Student: The target is the anaphase-promoting complex subunit 4-like WD40 domain-containing protein from Mesangiospermae, possibly just one domain of it.
Target sequence: MFFFSGGKCQVVELSGENINITYKHDGTHIAVGNKEDELTIVDVRKLKPVHKQKFPYEINEIAWNKTGDLFFITTGLGFVEVVNYPSLDVVCKLNAHTAGCYCIAMDPLDRYFAVGSADSLVSLWNVKELLCIKTFTKLEWPVRTVSFNHTGEFIAYASEDPFIDIANIQTGRSIHQIPCKAAMNSVEWNPKYNLLAYAGDDKNKYQADDGVFRIFGFEST
Starting binder, a minibinder of 67 residues: MEISFRSFEDLIRFLRDFVEQTDDEEQPQWAFRIAFIAFRSSLSSRKGRDGDRELLAELLELIARKS

The two are predicted to dock like this:
């Protein structure tokens, strides 16, 4: 249950335990995924669901493209569903990985998207062609989170590995690794600056102030 | 350089100042997403969860006023 505000703090009635929330870029709709593998699309102004759909398989992270006429659903079966919006027609299913797809990020320049998987790989896809271009392979544990920086030059991705890898999209090479004491569940680049927010579960609760939430940054020239 | 946050309250205070100072339309969305990420992490303790939920709601209200 989450608060969505049009100038007031309000509660939207949603079924099940909600685990994934993503805004459409224009702020008019949100997509919510729950543990029961139900997708709900909510109109933010009406505070009412405009679509509900139950899936016969695990669904994970969801992303809208920049224009909001497509969204992508990662699945536990290793494919990504590409869906038109508002029609909700399925464009295709991308057989991206041999294990479940956990996370997805959209390039801010609308050129690519990246999918992280339980097979420890991140695949990079051309948005228009829906073709895989390359993979990022520095992690050895299921990839939990992925994000593009604001220029689309870098990708950050993380897992239970003791670091976050940052790679250059064009070369495919790692440029930096942020050391981590805990598994990272989320990374998120700032939409204007090279600031990376990252958060993880503190496996050692007696060290709760070990900075389970940090912002890493560097200057862009 | 790197900034660490010890509590959810400290993070939200930082993000409120950040949202108030920015004219960029995408910065408030980022602030909400990272606040939500932190709320779901161990940064938001079970004991303080109700208070942290209120802080998150207040950030959303601030963001709505700016849009």
């Amino acid at each position: 249950m989450f608060f969505f505000s049009g100038g007031k703090c309000q509660v939207v009635e949603l079924s099940g335990e909600n685990i994934n929330i993503t805004y459409k870029h224009d702020g008019t709709h949100i997509a919510v995924g729950n543990k029961e593998d139900e997708l709900t699309i909510v109109d933010v102004r009406k505070l009412k669901p405009v679509h509900k759909q139950k899936f016969p398989y695990e669904i994970n992270e969801i992303a809208w493209n920049k224009t909001g006429d497509l969204f992508f659903i990662t699945t536990g079966l290793g494919f990504v569903e590409v869906v038109n919006y508002p029609s909700l027609d399925v464009v295709c299913k991308l057989n991206a990985h041999t294990a479940g797809c956990y996370c997805i990020a959209m390039d801010p320049l609308d050129r690519y998207f990246a999918v992280g998987s339980a097979d420890s790989l991140v695949s990079l896809w051309n948005v228009k062609e829906l073709l895989c271009i390359k993979t990022f392979t520095k992690l050895e544990w299921p990839v939990r989170t992925v994000s593009f920086n604001h220029t689309g030059e870098f990708i950050a991705y993380a897992s239970e590995d003791p670091f976050i890898d940052i790679a250059n999209i064009q070369t495919g090479r790692s440029i930096h690794q942020i050391p981590c004491k805990a598994a990272m569940n989320s990374v998120e680049w700032n939409p204007k600056y090279n600031l990376l927010a990252y958060a993880g579960d503190d496996k050692n609760k007696y060290q709760a102030d070990d900075g389970v939430f940090r912002i890493f940054g560097f200057e862009s020239t | 350089m790197e900034i660490s946050f010890r509590s959810f309250e400290d993070l939200i205070r930082f993000l409120r100042d950040f949202v108030e100072q920015t004219d960029d339309e995408e910065q408030p969305q980022w602030a909400f997403r990272i606040a939500f990420i932190a709320f779901r992490s161990s940064l938001s303790s079970r004991k303080g969860r109700d208070g942290d939920r209120e802080l998150l709601a207040e950030l959303l209200e601030l963001i709505a006023r700016k849009s």
Where do the two meet?

Tutor: The binder's first strand lines up with the target strand around Phe213 to Gly217: binder Met1, Ile3 and Phe5 make backbone hydrogen bonds to target Gly217, Ile215 and Phe213. Helix 2 crosses the middle of the site, where Trp30 packs on the target's Trp189, Asn190 and Pro191, and Arg33 forms a salt bridge with Glu188. Helix 3 lies near the target's first residues, around Phe3 and Cys9. Structures and outcomes alike are computed; no measured affinities support them, so whether any version really binds is unknown.

Student: The first trial makes two changes to the starting design, Phe36Leu and Glu61Leu. Phe36, in helix 2, packs on the target's Phe2 and Ile21. Glu61, in helix 3, packs on Lys8 and Cys9 and hydrogen-bonds to the backbone of Cys9. Does the pair improve affinity for the target?

Tutor: No, predicted affinity is about steady, so the start remains the working design. Leu36 keeps only a marginal contact with Ile21, and Leu61 has no lasting one. Perhaps the lost contacts contribute little here.

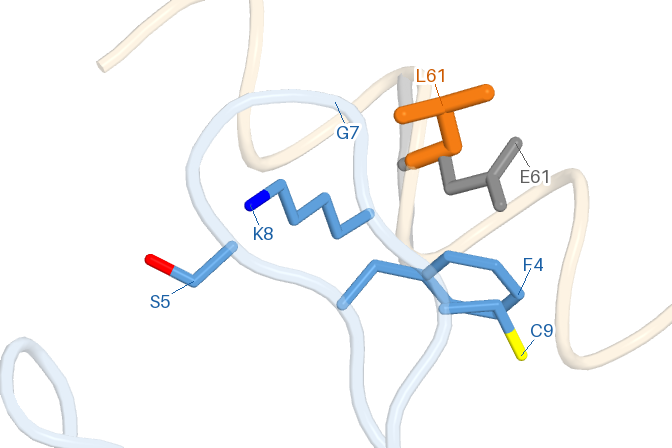
Glu61Leu in close-up, old side chain gray and new one orange, with the target's Phe4, Ser5, Gly7, Lys8 and Cys9 in blue. In every panel, a dashed line is a polar contact in that particular model; the text follows the consensus of the predictions, so the two can differ.

Student: Next come Leu11Asn and Arg53His. Leu11, in helix 1, packs on the target's Phe213; Arg53, in helix 3, packs on Phe3. Is this likely to hurt the interaction?

Tutor: Yes, the prediction is that it hurts it badly, and the working design stays put. The modelled complex is too uncertain to read new contacts from. Polar Asn is probably a poorer partner for Phe213 than Leu, but the pair can't be split.

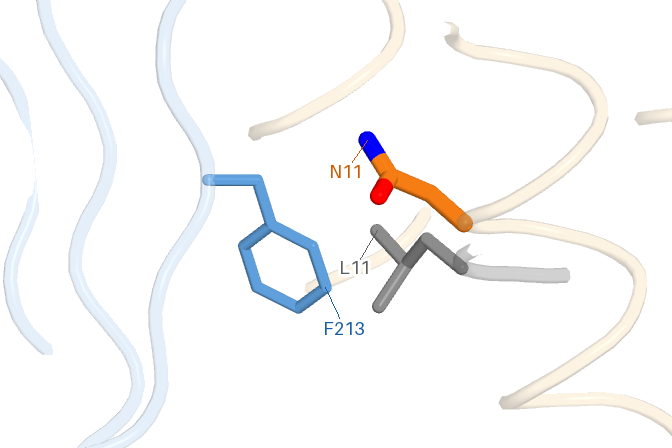
Leu11Asn beside the target's Phe213.

Student: Now Arg40Lys with Leu60Ala. Arg40, in helix 2, hydrogen-bonds to the backbone of the target's Ile19, while Leu60, in helix 3, only grazes Phe3. Which binds more strongly, this variant or the working design?

Tutor: The variant is predicted to be stronger, and it becomes the working design. Lys40 has no steady contact in this model, Ala60 now packs on Cys9, and binder Ser42 gains a hydrogen bond to Asp201. That new polar contact may help, though nothing isolates its effect.

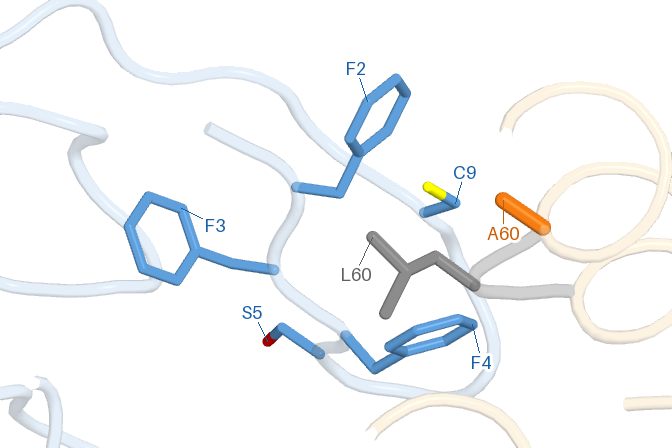
Leu60Ala near the target's Phe2, Phe3, Phe4, Ser5 and Cys9.

Student: Onto that, Trp30Ser and Ile37Arg, both in helix 2. Trp30 packs on the target's Trp189, Asn190 and Pro191 and hydrogen-bonds to the backbone of Trp189. Ile37 packs on Ser186. Does this compromise recognition?

Tutor: Yes, recognition is predicted to be severely compromised, so the changes are dropped. No reliable new contacts can be read. Ser lacks the broad aromatic surface that Trp offers Trp189 and Pro191, which may be part of the loss; Ile37Arg could also contribute.

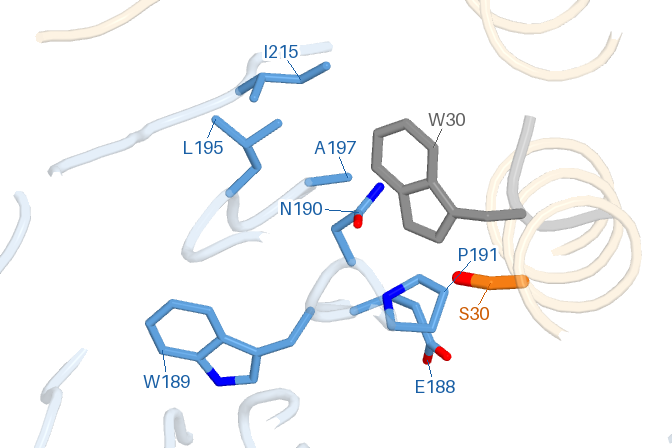
Trp30Ser with the target's Glu188, Trp189, Asn190, Pro191, Leu195, Ala197 and Ile215.

Student: Then Ile3Val and Leu11Met. Ile3 makes its backbone hydrogen bond with the target's Ile215, and Leu11 packs on Phe213. What is the consequence?

Tutor: Decline, and a large one by prediction; the working design is unchanged. Yet Val3 keeps the backbone bond, Met11 still packs on Phe213, and Glu2 even gains a salt bridge with Arg214. The contacts don't explain this result.

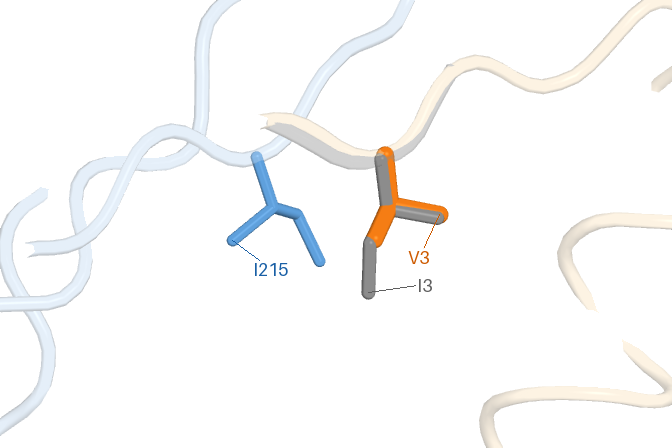
Ile3Val beside the target's Ile215.

Student: What about Met1Leu and Ile37Thr? Met1 forms a backbone hydrogen bond with the target's Gly217, and Ile37 packs on Ser186. Is the target held more firmly than by the working design?

Tutor: No, less firmly, according to the prediction, and the working design stands. Leu1 keeps the backbone bond and also packs on Gly217, but Thr37 has only marginal contact with Ser186 and Ala199. Glu2 gains a salt bridge with Arg214, and Trp30 packs on Glu188. Weaker packing at position 37 might matter, but the contacts give no clear cause.

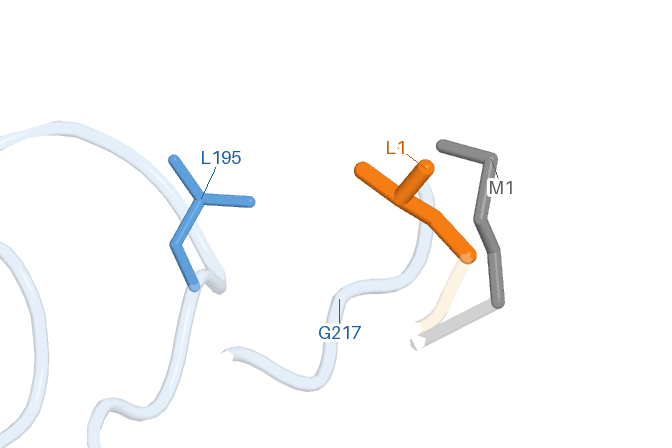
Met1Leu with the target's Leu195 and Gly217.

Student: The next trial pairs Ser4Gln with Trp30Ser. Ser4, in the first strand, hydrogen-bonds to the target's Arg214 and packs on it. Trp30 has the same contacts as before, with Trp189, Asn190 and Pro191. Does affinity improve?

Tutor: No, affinity is predicted to drop sharply, and neither change is kept. Again the model is too unsure to show new contacts. Both trials with Ser30 fare badly, which fits a need for the large aromatic ring, although each has a second change.

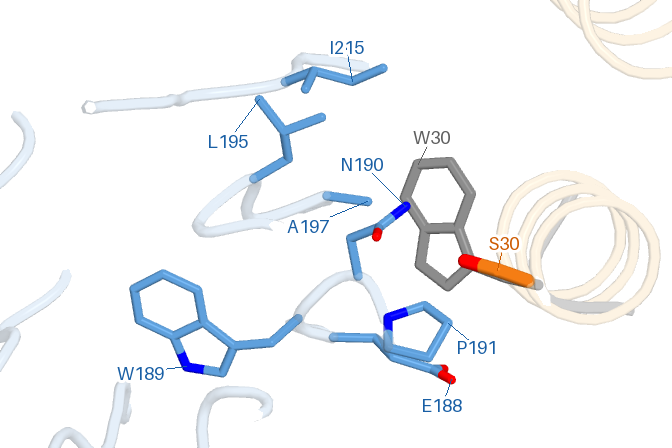
Trp30Ser, from the pair with Ser4Gln, near the target's Glu188, Trp189, Asn190, Pro191, Leu195, Ala197 and Ile215.

Student: Now Glu2Val and Asp24Ser. Glu2 hydrogen-bonds to the target's Tyr198 and packs on Arg214; Asp24, in a loop, forms a salt bridge with Lys192. Would this hurt the interaction?

Tutor: Yes, it is predicted to hurt it, so the working design is retained. Val2 packs on Arg214 and Phe216, Ser24 has no steady contact, and Ser42 loses its bond to Asp201. A likely reason is that both new side chains are uncharged, so the salt bridge to Lys192 and the bond to Tyr198 go.

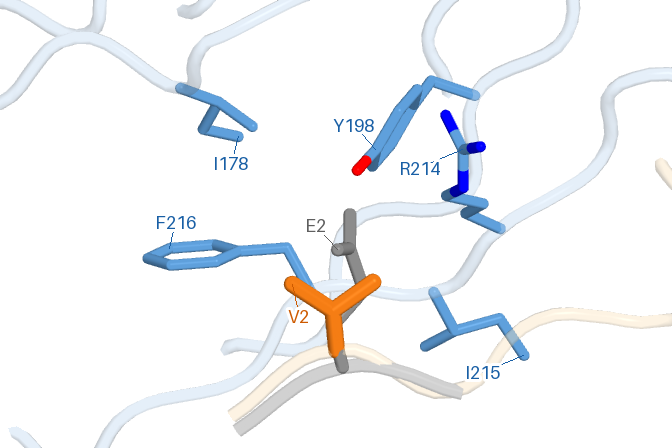
Glu2Val with the target's Ile178, Tyr198, Arg214, Ile215 and Phe216.

Student: Next, Phe36Leu returns, this time with Ser42Leu. In the working design Phe36 packs on the target's Met1 and Ile21. Ser42, in helix 2, hydrogen-bonds to Asp201 and packs on Asp209 and Asp210. How does the variant rank?

Tutor: The working design is predicted to bind more strongly, so it stays. Leu36 loses steady contact, while Leu42 swaps the Asp201 bond for packing on Asp210 and Phe213. Ser41 gains a hydrogen bond to Asn185 and packing on Ala199, and Trp30 reaches Leu195, but Ile34 leaves Phe213. Losing the aromatic ring at 36 may cost something here, though the same swap in the first trial is about neutral.

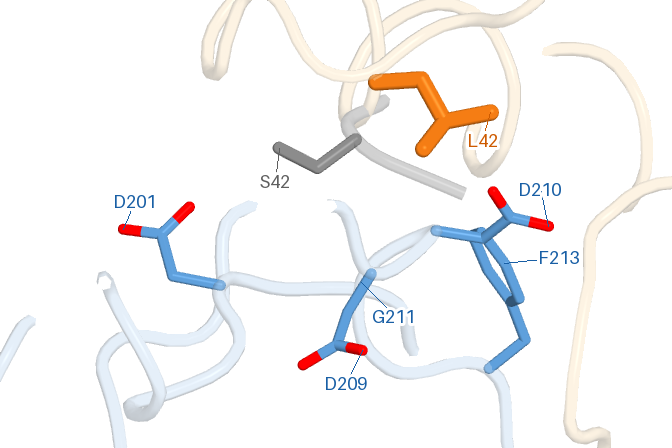
Ser42Leu, from the pair with Phe36Leu, near the target's Asp201, Asp209, Asp210, Gly211 and Phe213.

Student: Ser42Leu again, now with Ile34Val. Ile34, in helix 2, packs on the target's Glu188, Ala197 and Phe213; Ser42 has the contacts just described. Is recognition compromised?

Tutor: No, recognition is predicted to improve, and this becomes the working design. Val34 packs only on Ala197, and Leu42 again packs on Asp210 and Phe213. Ser41 bonds to Asn185, and Arg49 gains a salt bridge with Asp210. That added charge pairing may help, but credit can't be divided between the two changes.

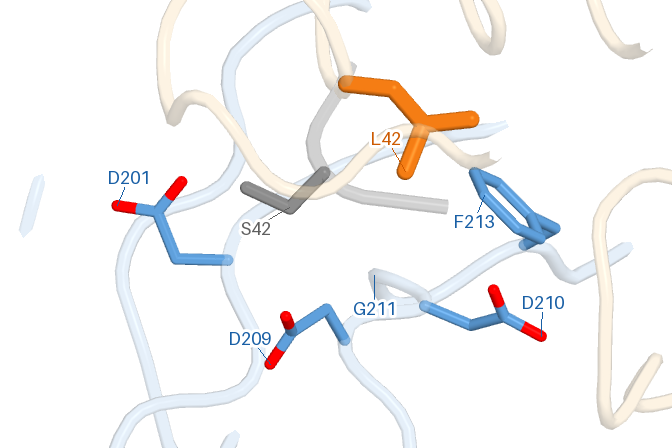
Ser42Leu, from the pair with Ile34Val, with the target's Asp201, Asp209, Asp210, Gly211 and Phe213.

Student: From there, Gln27Tyr and Ser41Asn, both in helix 2. Gln27 hydrogen-bonds to the target's Asn190, and Ser41 to Asn185. One word?

Tutor: Decline, predicted to be large; the working design is kept. Tyr27 packs on Lys192 and Tyr193 instead. Asn41 keeps its bond to Asn185 and adds packing on Ala199 and Gly200 and a bond to the backbone of Gly200. Elsewhere, Phe14 leaves Ile215, Ala60 leaves Phe4, and Trp30 loses its bond to the backbone of Glu188. Those losses may outweigh the gains.

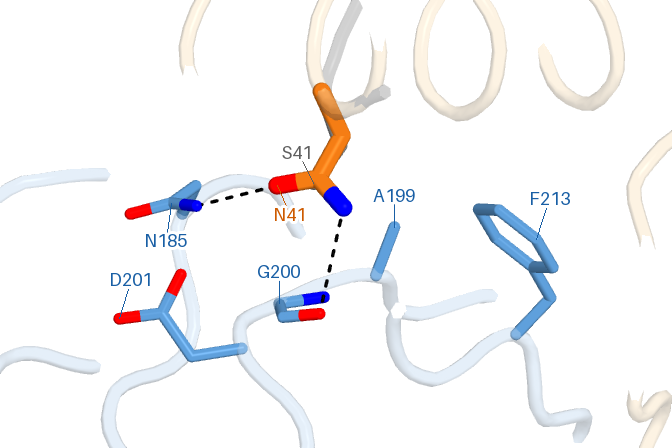
Ser41Asn near the target's Asn185, Ala199, Gly200, Asp201 and Phe213.

Student: Then Glu2Asp with Phe18Trp. Glu2 hydrogen-bonds to the target's Tyr198 and packs on Arg214. Phe18, in helix 1, is only marginally in touch with Asn190. Is the target bound more firmly?

Tutor: No, about as firmly, by prediction, so the working design does not change. Asp2, with its shorter side chain, has only slight contact with Ile215. Trp18 packs on Leu195, but Trp30 no longer packs on Trp189. Gains and losses may roughly cancel.

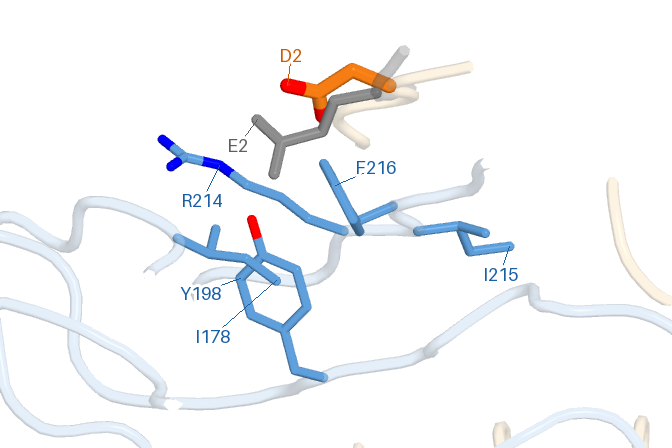
Glu2Asp with the target's Ile178, Tyr198, Arg214, Ile215 and Phe216.

Student: Leu11Asn comes back, joined by Ala64Pro. Leu11 packs on the target's Phe213, and Ala64, in helix 3, on Lys8. Does affinity improve?

Tutor: No, a large drop is predicted, and the working design holds. The whole binder shifts. Asn11 still packs on Phe213, but Pro64 has no steady contact, and Asp24 and Arg33 lose their contacts with Lys192 and Glu188. Val34 and Phe18 gain packing on Phe213 and Leu195, and Ala57 on Cys9, while Ala38 leaves Phe213. Proline generally fits poorly inside a helix, which may contribute.

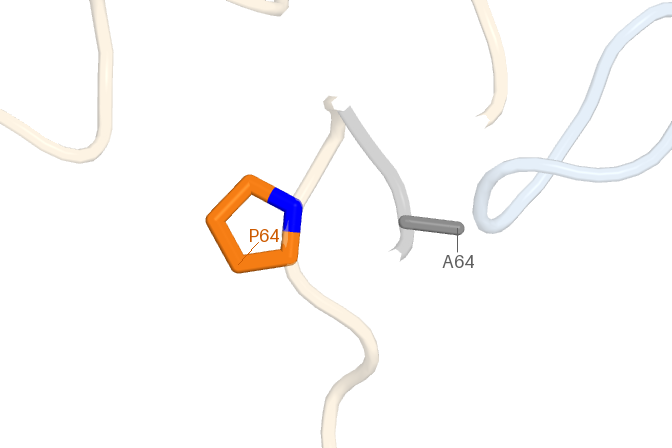
Ala64Pro, with the old binder laid onto the new pose; no target residue is close enough to be drawn.

Student: Next are Arg33Thr and Val34Trp. In helix 2, Arg33 packs on the target's Glu188 and forms a salt bridge with it, and Val34 packs on Ala197. Is this likely to hurt?

Tutor: Yes, badly, according to the prediction; the working design remains. Thr33 still packs on Glu188 but has no charge to pair with it, a plausible cost. Trp34 packs on Ala197, Arg214 and Ile215, yet Trp30 loses Trp189. New contacts by Glu2, Asp24 and Ser41 don't rescue the pair.

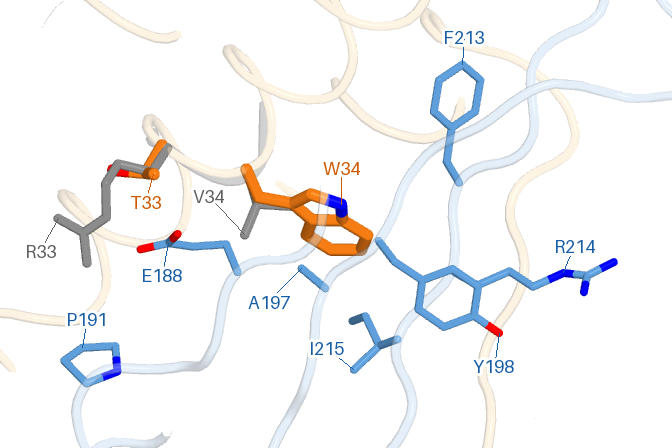
Arg33Thr and Val34Trp with the target's Glu188, Pro191, Ala197, Tyr198, Phe213, Arg214 and Ile215.

Student: Now Ile37Ala and Lys47Arg. Ile37 packs on the target's Ser186, and Lys47, in a loop, on Asp209. Which ranks higher?

Tutor: Neither; they are predicted to be about equivalent, so the working design carries on. Ala37 barely reaches Ser186, while Arg47 hydrogen-bonds to the backbone of Asp202. Ser41 gains packing on Asn185, but Arg33, Ala60 and Ala64 lose packing on Glu188, Phe4 and Lys8. The new bond may offset some of those losses.

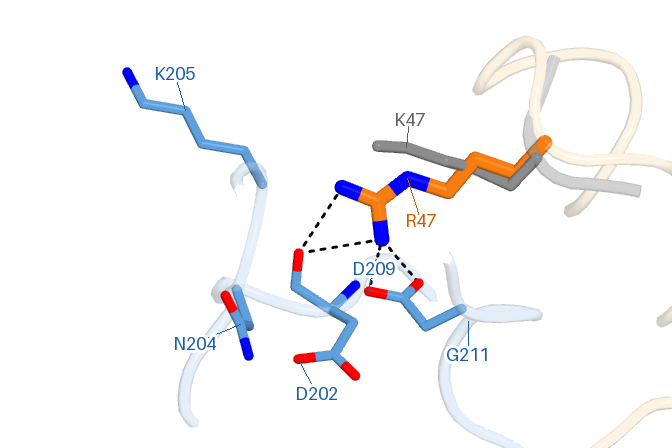
Lys47Arg near the target's Asp202, Asn204, Lys205, Asp209 and Gly211.

Student: Then Phe8Gly and Ile63Val. Phe8, in helix 1, makes marginal contact with the target's Asp210 and Phe213; Ile63, in helix 3, packs on Phe4. Is recognition compromised?

Tutor: Yes, severely, by prediction, and the working design is untouched. Gly8 barely meets Phe213, Val63 still packs on Phe4, and Ala60 gains Phe2, but Ser41 loses its bond to Asn185. Removing a large nonpolar side chain at position 8 may be costly, perhaps within the binder itself.

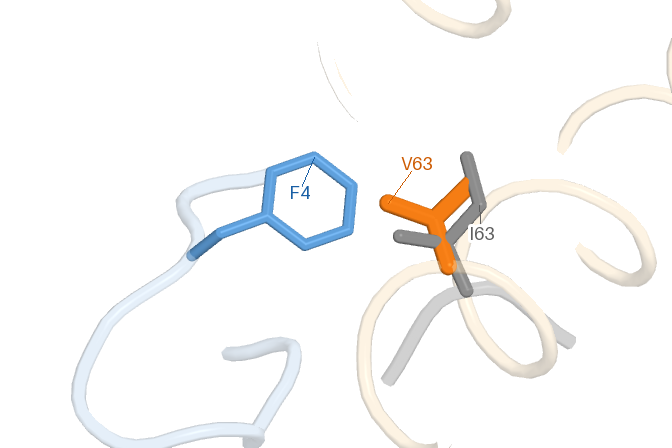
Ile63Val beside the target's Phe4.

Student: And Ile37Gly with Ser45Arg? Ile37 packs on the target's Ser186, and Ser45, near the end of helix 2, only skims Asp201. One word again?

Tutor: Improvement, by prediction, and this is the new working design. Gly37 barely meets Ser186. Arg45 packs on Asp201, Asp202 and Gly211 and forms salt bridges with Asp201 and Asp209. Gln27, Trp30 and Lys40 also gain packing on Pro191, Glu188 and Ile19, while Ala60 leaves Cys9. A positive charge among acidic residues is a likely reason, though Gly37 came with it.

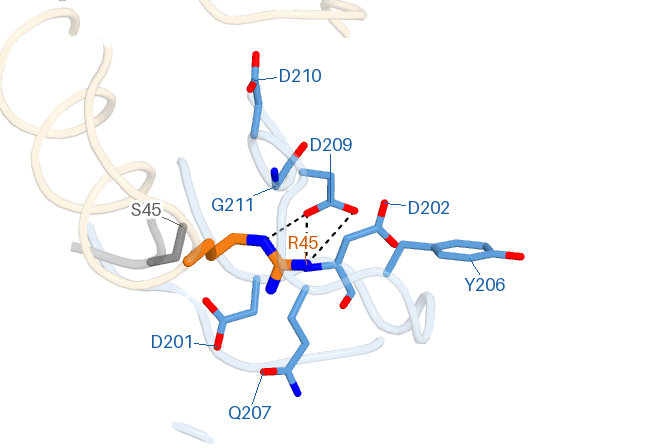
Ser45Arg with the target's Asp201, Asp202, Tyr206, Gln207, Asp209, Asp210 and Gly211.

Student: So where does the working design end up?

Tutor: That last variant is the overall best, predicted to bind far more strongly than the start. It carries Ile34Val, Ile37Gly, Arg40Lys, Ser42Leu, Ser45Arg and Leu60Ala.
Final binder: MEISFRSFEDLIRFLRDFVEQTDDEEQPQWAFRVAFGAFKSLLSRRKGRDGDRELLAELAELIARKS

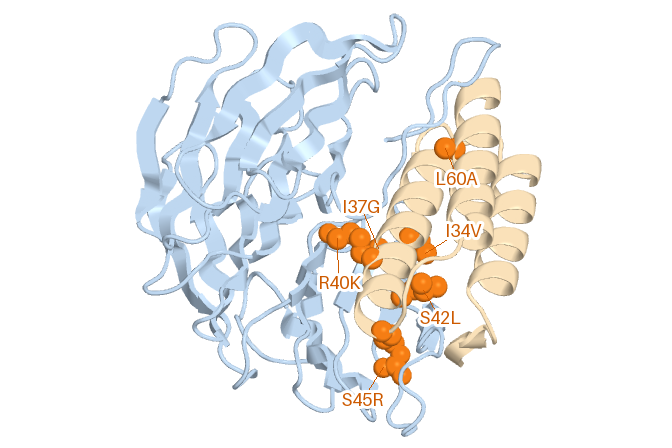
The whole final complex, target pale blue and binder pale orange, with the side chains that differ from the start as orange spheres.

Student: What does this target want from a binder?

Tutor: The predictions favor a first strand that pairs with target residues 213 to 217 through the backbones of Met1, Ile3 and Phe5. Even mild swaps at 1 and 3 sit in losing pairs, so conserve them. At position 2, Glu can reach Tyr198; Val is in a losing pair, Asp in a neutral one.

In the middle, they favor keeping an aromatic Trp30 against Trp189 and Pro191, a positive Arg33 facing Glu188, and Leu11 on Phe213. Every trial that alters one of these is predicted to be much worse, though always alongside another change.

At the acidic edge, around Asp201, Asp209 and Asp210, positive side chains look well suited: Arg45 and Arg46 form salt bridges there in the final model. Leu42 is tolerated, appearing in one better pair and one worse. Position 37 seems to accept Ala or Gly, while Thr and Arg appear only in losing pairs.

Avoid trading Trp30 for a small polar residue, stripping the charge from Arg33, or putting proline inside helix 3. And don't simply count contacts: Asn41 gains several in a pair predicted to be far worse.